# Antibody variants against a Sphingomonadales host-attachment protein

The binder covers a surface of strands, adjoining loops and the start of a helix, where charged side chains lie around a patch of leucine, valine and proline. This surface belongs to a Sphingomonadales target annotated as "protein required for attachment to host cells", possibly a single domain of it. The binder is an antibody Fv. All structures here are models, and all binding outcomes are predicted from them rather than measured.

Target sequence: MILPHKTEICVADGRKLLLLVNEGDTKFPDLQVIREEEQELRPDRELSSDRPGRSFQSVGARRSSYEETDFKQLAEDRFAVEVTEILKKRALSGKTDRLVIIAPPATLGEMRKHYHKEVSGRIVGEIAKEATNLPPDAIAAMVAAA

Starting Fv: VH: QVQLQESGPGLVKPSETLSLTCTVSGFTVSGYNWHWVRQAPGKGLEWLGVIGSGGFTSYNTPFTSRLTISVDTSKNQFSLKLSSVTAADTAVYYCARLSTWYLSHWGQGTLVTVSS VL: EIVLTQSPDFQSVTPKEKVTITCRASQSVSTILHWYQQKPDQSPKLLIKHASTLESGIPSRFSGSGSGTDFTLTINSLEAEDAATYYCQQKYSFPLTFGQGTKLEIK

In silico complex, binder last:
């Protein structure tokens, strides 16, 4: 997949958004950060006690020693929704023309439920991988190989 | 209030293994990328390696045969082991958390001296 | 490996002067270059991220510029507490590398 000038790349996972734009061209990419968002992943015990549930049936249902809790998954799902809202605002304001999405399967699955049609119409590719820890040259290579 | 704190022996004999632990407070150790950086006395910063999500590791080239970084999620800690140390491994050792492509949070550092 | 070369290695400076520190990368790192301050007996502290974005809580007398291979950290009116060693750092590719450092001392 190619990265023409001004192609945007959304790299996301359950806690982090990295929105990049190629200010270079297809042969010589120049990825620059246009937005960075991050939520803190607190210990499951603190997360459960700090967020008394309303309308969530799984709130407080899990033991604090269980590594995969409903609270952690709920926070990650909400972050995926927030990412789609950021993408929506950019698409509706005319700032996004071509968009590539890179996110792990769980994040990508949740994002797909919430794409506005103006966002989905601009997506030229989706890559189901965790990439928020990769350096820019690896991100560009991952897109090129897709 | 994220805090990182290095701990371990301050003195290690040549040829032995240097072991350090970083204790993380205010954040879960899972889901972030954790780095070790060292600084020999009077010298600059030297990156050692990283452990990230899913156990991904990357080590700086001079250390690939001697360095192991690991995570203990039950204690909310990550650790460094550097084998076959010499006097050249005497340094202050820092643990750090990566944010995007920069190290946003640093421990206070711990001096490890390699001496007979 | 991307080598970062800082200049100067050492500078003796007078308060209220403008100070310029440079970092040259052996190959392009785009804008993915960051600056740290390390005071004696302290851990490094992030000053500037992505070449020019000030970290929260950093005084506005600090600024950064550059793209590609040539980067500059500027202190527009030096204060006594700015006496420290300054490092640039990239993670455009592995391994993560630092410049060799620039030590500023007060005259």
């Amino acid at each position: 997949m190619i990265l023409p000038h001004k192609t945007e790349i959304c790299v996301a996972d359950g806690r982090k958004l990295l929105l990049l734009v190629n200010e270079g061209d297809t042969k010589f990419p120049d990825l620059q950060v246009i937005r960075e968002e991050e939520q803190e992943l607190r210990p499951d015990r603190e997360l459960s006690s700090d967020r008394p549930g309303r309308s969530f049936q799984s709130v407080g249902a899990r033991r604090s020693s269980y590594e995969e809790t409903d609270f952690k998954q709920l926070a990650e799902d909400r972050f995926a929704v927030e990412v789609t809202e950021i993408l929506k605002k950019r698409a509706l304001s005319g700032k996004t023309d071509r968009l590539v999405i890179i996110a792990p399967p769980a994040t990508l699955g949740e994002m797909r439920k919430h794409y506005h049609k103006e966002v989905s119409g601009r997506i030229v590719g989706e890559i189901a991988k965790e990439a928020t820890n990769l350096p820019p040259d690896a991100i560009a290579a991952m897109v090129a190989a897709a | 209030q994220v805090q990182l704190q290095e701990s371990g022996p301050g003195l290690v004999k040549p040829s032995e293994t240097l072991s350090l632990t970083c204790t993380v407070s205010g954040f879960t150790v899972s889901g972030y990328n954790w780095h070790w950086v060292r600084q020999a006395p009077g010298k600059g910063l030297e990156w050692l390696g990283v452990i990230g999500s899913g156990g991904f590791t990357s080590y700086n080239t001079p250390f690939t045969s001697r360095l192991t970084i690991s995570v203990d999620t039950s204690k909310n800690q990550f650790s460094l082991k550097l084998s076959s140390v010499t006097a050249a491994d005497t340094a202050v050792y820092y643990c750090a958390r990566l944010s995007t492509w920069y190290l946003s949070h640093w421990g206070q550092g711990t001096l490890v001296t390699v001496s007979s | 490996e991307i080598v970062l070369t800082q200049s100067p290695d050492f500078q003796s400076v007078t308060p209220k002067e403008k100070v310029t520190i440079t970092c040259r990368a052996s190959q392009s790192v785009s804008t993915i270059l960051h600056w740290y301050q390390q005071k004696p007996d302290q851990s490094p502290k992030l000053l500037i991220k992505h070449a020019s974005t000030l970290e929260s809580g950093i005084p506005s007398r600090f600024s950064g510029s550059g793209s590609g291979t040539d980067f500059t950290l500027t202190i527009n009116s030096l204060e006594a507490e700015d006496a420290a060693t300054y490092y640039c750092q990239q993670k455009y590719s592995f391994p993560l590398t630092f410049g060799q450092g620039t030590k500023l001392e007060i005259k």

Numbering is sequential along each chain. Binder residues are marked heavy or light, and all others belong to the target. Each step is compared with the parent sequence, the best design up to that point.

## The hydrophobic patch and its light-chain border

Step 1 combines heavy Trp101→Tyr in CDR-H3 with light Ser30→Glu in CDR-L1, and computed binding goes down. In the parent sequence, the tryptophan rests against Leu18, Leu20, Val33, Pro135 and Pro136 and hydrogen-bonds to the Leu134 backbone. The serine bonds to Asp30 and the Leu31 backbone. The variant cannot be placed reliably. A smaller ring may cover the patch poorly, and glutamate may repel Asp30, but the effects cannot be separated.

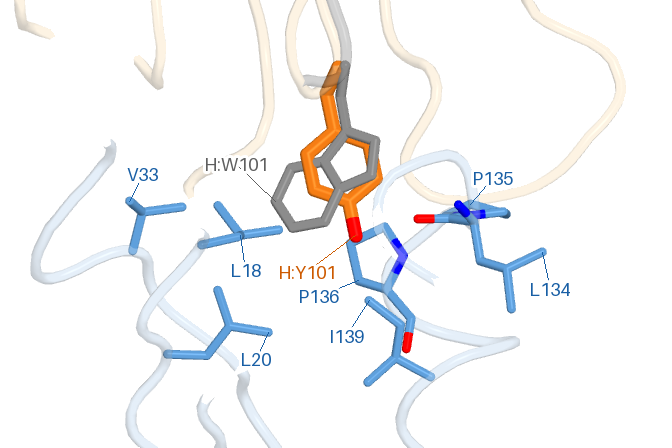
Heavy Trp101→Tyr is overlaid on the parent pose, with the old side chain gray, the new one orange and target residues including Leu18, Val33 and Pro136 blue. Dashes in these pictures mark polar contacts in a single prediction; the text goes by what most predictions agree on, which may be fewer bonds.

In step 2, light Ser30→Arg is expected to reduce affinity. No dependable model shows what replaces the serine's bonds to Asp30 and Leu31. A charge complementary to Asp30 is apparently insufficient, perhaps because arginine is too long for the site.

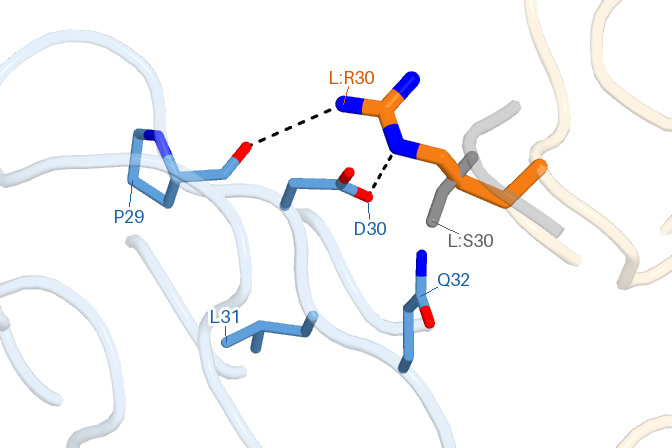
Light Ser30→Arg is shown with target Pro29, Asp30, Leu31 and Gln32.

Step 3, light Tyr92→His in CDR-L3, makes the Fv less likely to bind, by the model. The tyrosine lies against Pro136 and Asp137 at the start of the helix, and its backbone bonds to that of Asp137. The smaller histidine may support this arrangement less well, although the variant's position is too uncertain to tell.

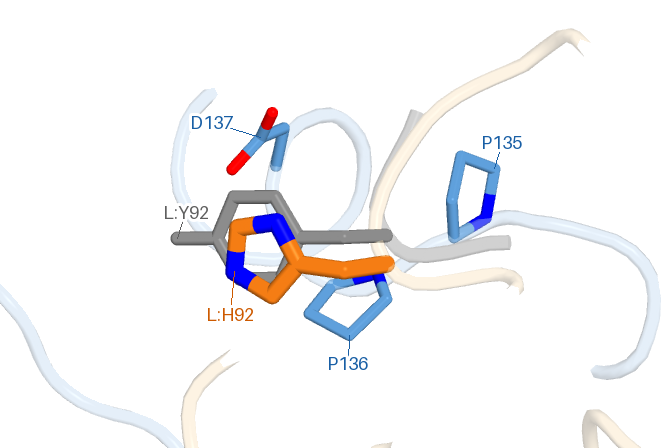
Light Tyr92→His appears beside target Pro135, Pro136 and Asp137.

With light Ser30→Ile in step 4, computed binding falls, again without a trustworthy pose. Isoleucine is branched and has no hydroxyl to offer Asp30 or Leu31. Taken together, the replacements tried here suggest a preference for a small hydrogen-bonding side chain.

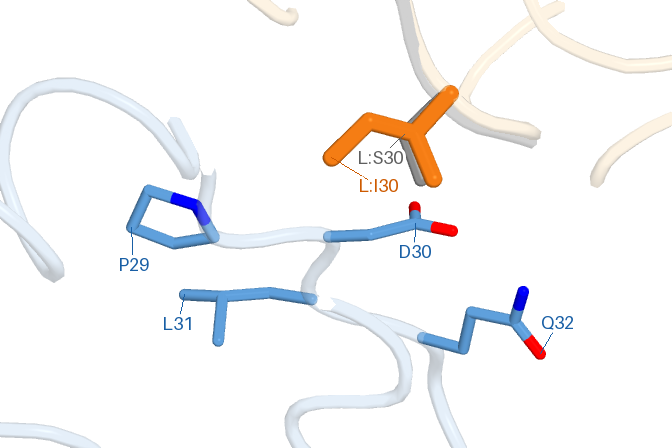
Light Ser30→Ile is overlaid on the parent pose near target Asp30 and Leu31.

Step 5 introduces light Lys91→Tyr in CDR-L3, and computed binding goes up sharply. The lysine hydrogen-bonds to the Asn133 backbone, whereas the tyrosine sits against Pro135. Aromatic rings pair well with proline, and the edit may also avoid the cost of partly burying a charge. Light Ser93 gains contact with Asp137, while the bonds from heavy Tyr102 to Glu36 and from light Ser30 to Leu31 are lost. This variant becomes the parent sequence.

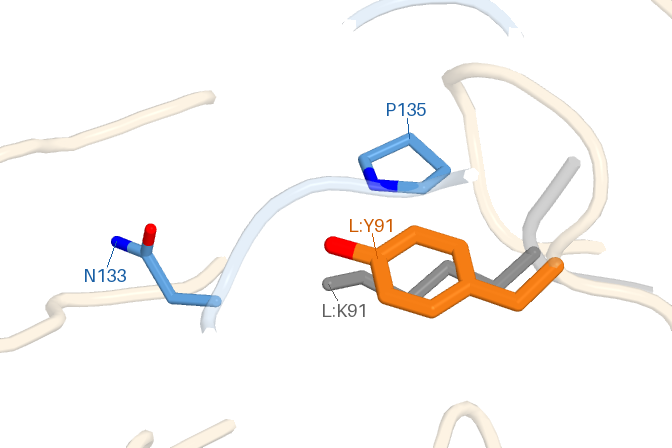
Light Lys91→Tyr is drawn with target Asn133 and Pro135.

## The heavy-chain loops and the polar rim

In step 6, heavy Thr28→Val in CDR-H1 leaves computed binding about the same. The threonine touches Leu41, Arg42 and Pro43 and shares a backbone hydrogen bond with Leu41. Valine, similar in shape, retains only the packing against Leu41, so the other contacts seem to contribute little. The edit is not kept.

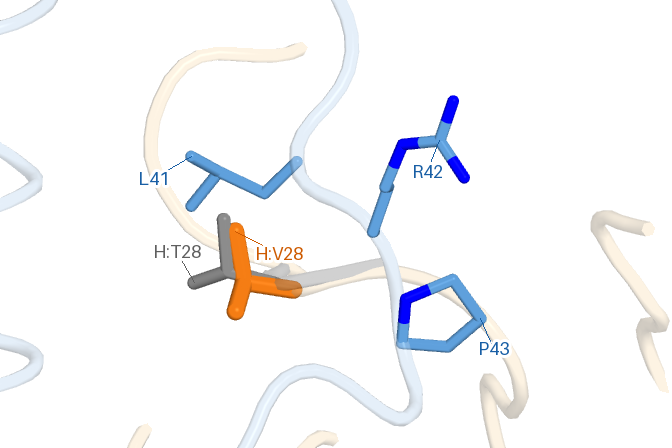
Heavy Thr28→Val is shown with target Leu41, Arg42 and Pro43.

Step 7 pairs heavy Ser53→Ile in CDR-H2 with heavy Thr100→Ser in CDR-H3, and the pair is expected to enhance affinity. Heavy Ser53 only grazes Glu130 and Asn133, while isoleucine leans on Glu130 and bonds to Asn133 through its own backbone. Heavy Ser100 keeps the threonine's hydrogen bond to Glu36 but gives up contact with Lys16 and Leu18. The heavy Tyr102 and light Ser30 bonds lost in step 5 return. This step alone cannot apportion the gain, and both edits are carried forward.

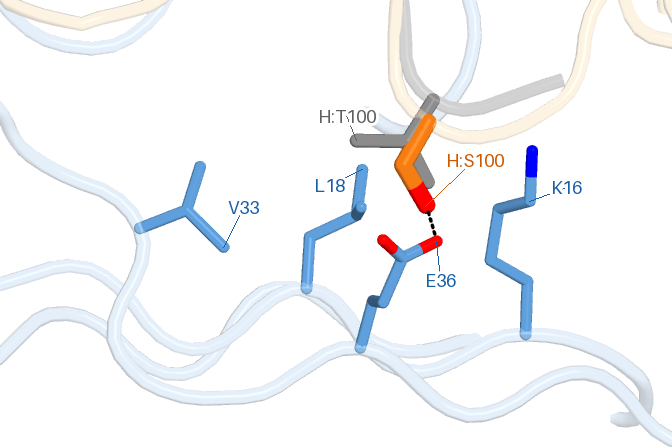
Heavy Thr100→Ser appears with target Lys16, Leu18, Val33 and Glu36.

After heavy Leu98→Gln in step 8, the Fv is more likely to bind, by the model. The leucine, in CDR-H3, has no consistent contact with the target, and glutamine merely brushes Thr132, so the contacts do not explain the gain. The edit joins the parent sequence.

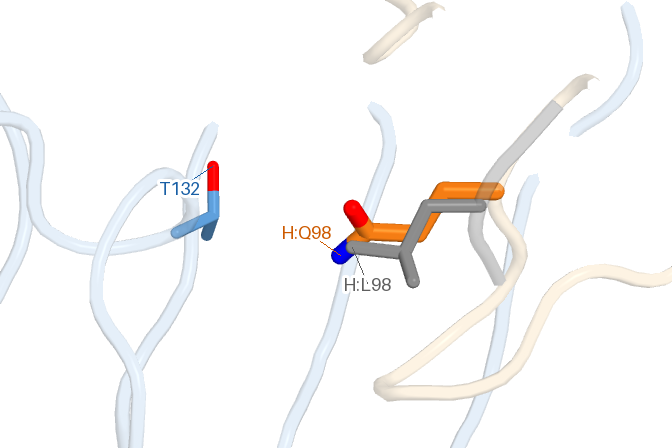
Heavy Leu98→Gln is drawn beside target Thr132.

Step 9, heavy Gly31→Tyr in CDR-H1, has little effect on expected affinity. The backbone hydrogen bond to Arg15 persists, and the new ring lies against Arg15, Leu41 and Lys72. Extra contact with these mostly flexible, charged side chains appears to bring no net benefit, and glycine stays.

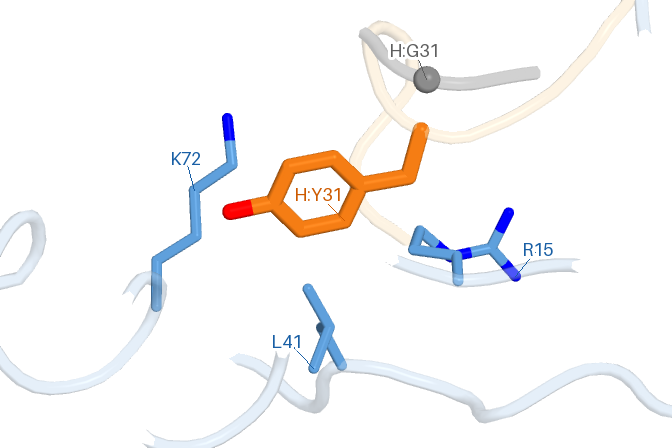
Heavy Gly31→Tyr is shown with target Arg15, Leu41 and Lys72.

Step 10 makes the reversal heavy Ser100→Thr, and computed binding drops. Both residues hydrogen-bond to Glu36, and threonine adds packing against Leu18 and Glu36. Its extra methyl group may crowd the loop against the strands. The comparison isolates a preference for serine, which is retained, and suggests that it contributes to the gain in step 7.

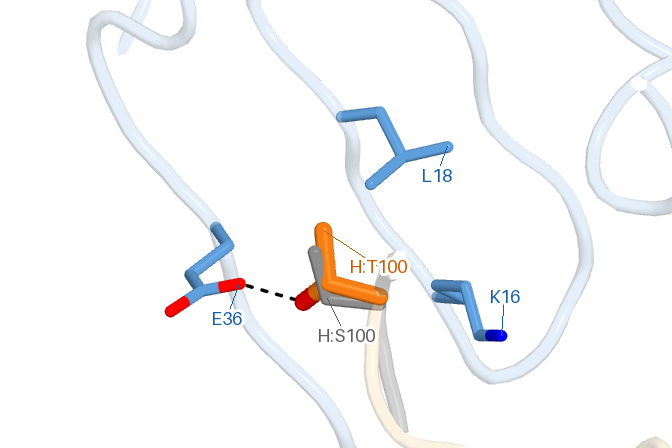
Heavy Ser100→Thr appears with target Lys16, Leu18 and Glu36.

## Around the target segment from Glu130 to Asp137

Heavy Trp101→Leu and light Tyr92→Lys, made together in step 11, are expected to reduce affinity. Leucine reaches only Pro136, losing the rest of the hydrophobic patch and the bond to Leu134. Lysine preserves the tyrosine's contacts and adds salt bridges to Asp30 and Asp137. The light chain gains some packing elsewhere, but heavy Tyr102 leaves Glu36 and light Ser30 loses its bond to Leu31. Removal of the large indole ring is the likelier cause, though it is not tested alone.

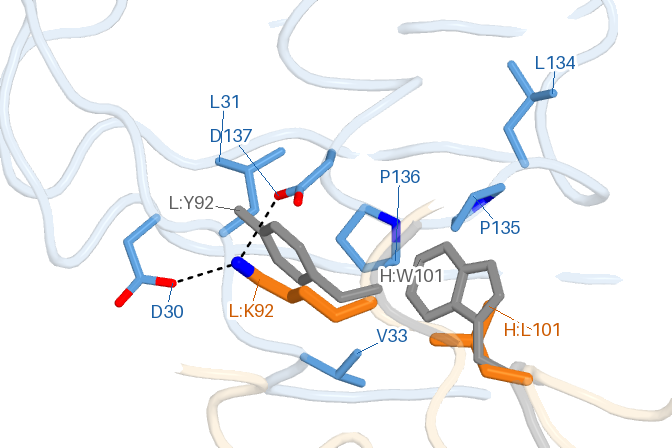
Heavy Trp101→Leu and light Tyr92→Lys are shown with target residues including Asp30, Val33, Pro136 and Asp137.

Step 12 combines heavy Asn33→Asp in CDR-H1 with light Phe94→Tyr in CDR-L3, and computed binding declines. The asparagine's hydrogen bonds to Lys16 and Asn133 give way to a salt bridge with Lys16 and simple contact with Asn133. The tyrosine stays on Pro135 and adds a bond to the Asn133 backbone, while heavy Ile53 loses its bond to that residue. Burying the new polar groups may cost more than their interactions return, but either edit could be responsible.

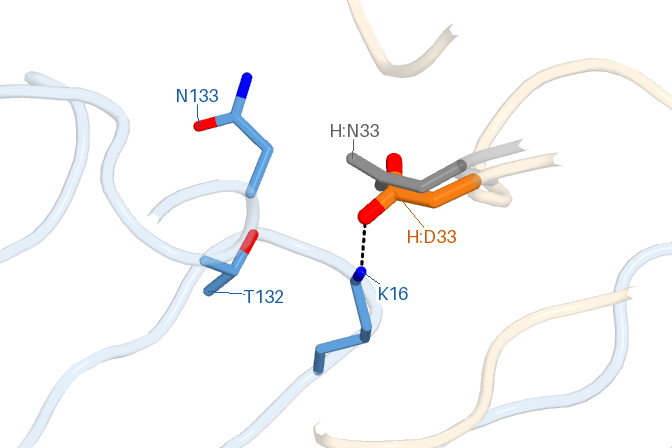
Heavy Asn33→Asp is drawn with target Lys16, Thr132 and Asn133.

In step 13, heavy Gly52→His in CDR-H2 leaves the Fv less likely to bind, by the model. Histidine presses against Asn133, which glycine scarcely reaches. However, heavy Ile53 loses its contact with Glu130, and heavy Phe56 comes away from Asn133 and Leu134. The added bulk probably displaces the loop.

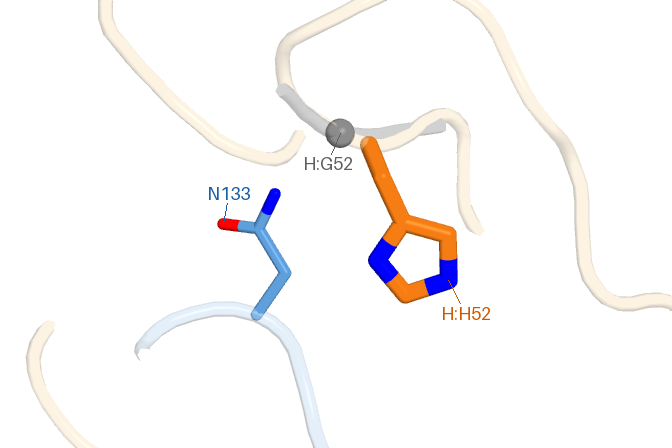
Heavy Gly52→His appears beside target Asn133.

With heavy Ile53→Leu in step 14, computed binding is essentially unchanged. Leucine keeps the backbone hydrogen bond to Asn133 but lacks the isoleucine's packing against Glu130 and Asn133, suggesting that this packing is dispensable. Isoleucine remains in the parent sequence.

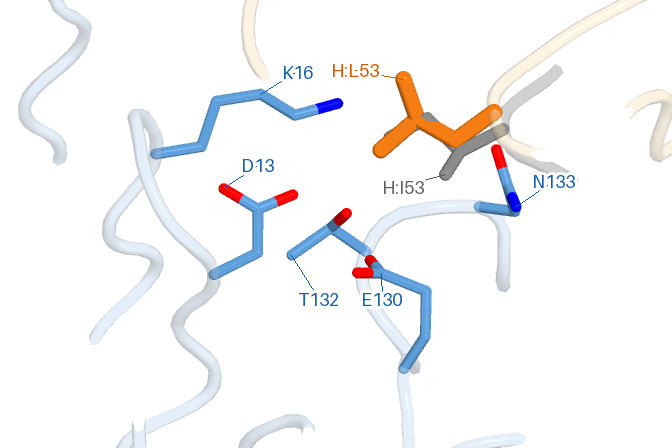
Heavy Ile53→Leu is shown with target residues including Glu130, Thr132 and Asn133.

Step 15, light Tyr92→Arg, gives a variant about as likely to bind as the parent sequence, by the model. Packing against Pro136 and Asp137 disappears, but the backbone bond to Asp137 survives. An aromatic ring therefore seems unnecessary here, although the contacts do not explain why arginine is tolerated and histidine is not. Tyrosine is retained.

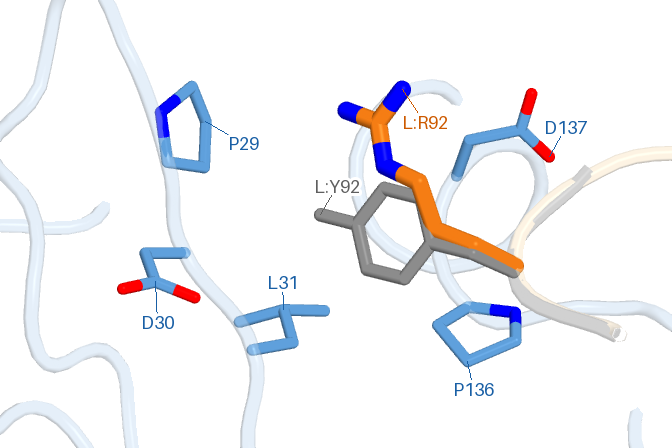
Light Tyr92→Arg is drawn with target residues including Asp30, Pro136 and Asp137.

## The interface as a whole

The best design carries light Lys91→Tyr with heavy Ser53→Ile, Leu98→Gln and Thr100→Ser. Its computed binding is far above that of the starting Fv, and its interface is modelled with confidence.

Final Fv: VH: QVQLQESGPGLVKPSETLSLTCTVSGFTVSGYNWHWVRQAPGKGLEWLGVIGIGGFTSYNTPFTSRLTISVDTSKNQFSLKLSSVTAADTAVYYCARQSSWYLSHWGQGTLVTVSS VL: EIVLTQSPDFQSVTPKEKVTITCRASQSVSTILHWYQQKPDQSPKLLIKHASTLESGIPSRFSGSGSGTDFTLTINSLEAEDAATYYCQQYYSFPLTFGQGTKLEIK

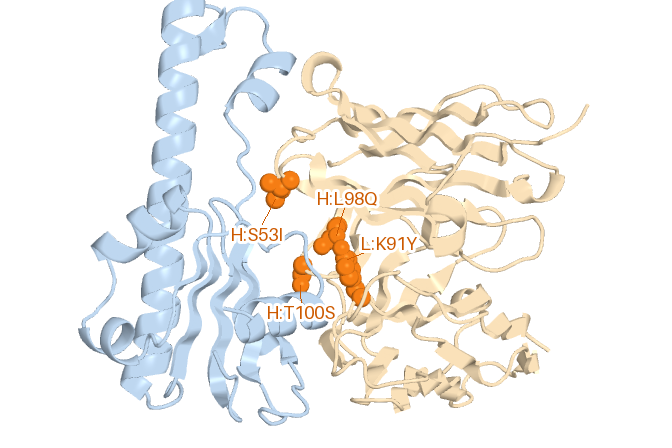
The final complex is shown with the target pale blue, the binder pale orange and the side chains that differ from the start as orange spheres.

The predictions favor aromatic coverage of the target's hydrophobic patch. Heavy Trp101 spans Leu18, Leu20, Val33, Pro135, Pro136 and Ile139, while light Tyr91 and light Phe94 meet Pro135. Tyrosine in place of lysine at light 91 gives the largest predicted gain.

Around this core, the predictions favor small residues: serine at light 30 for Asp30 and Leu31, serine at heavy 100 for Glu36, and glycine at heavy 52 beside Asn133. Glutamine is preferred to leucine at heavy 98, for reasons that remain unclear. Heavy 28, 31 and 53 allow some variation, and light 92 accepts tyrosine or arginine, both of which keep the backbone bond to Asp137.

The edits to avoid, by the model, are added bulk at the small positions and histidine at light 92. On the weaker evidence of paired edits, heavy Trp101, heavy Asn33 and light Phe94 are also best left in place, since neither variant that gains salt bridges at their expense improves computed binding.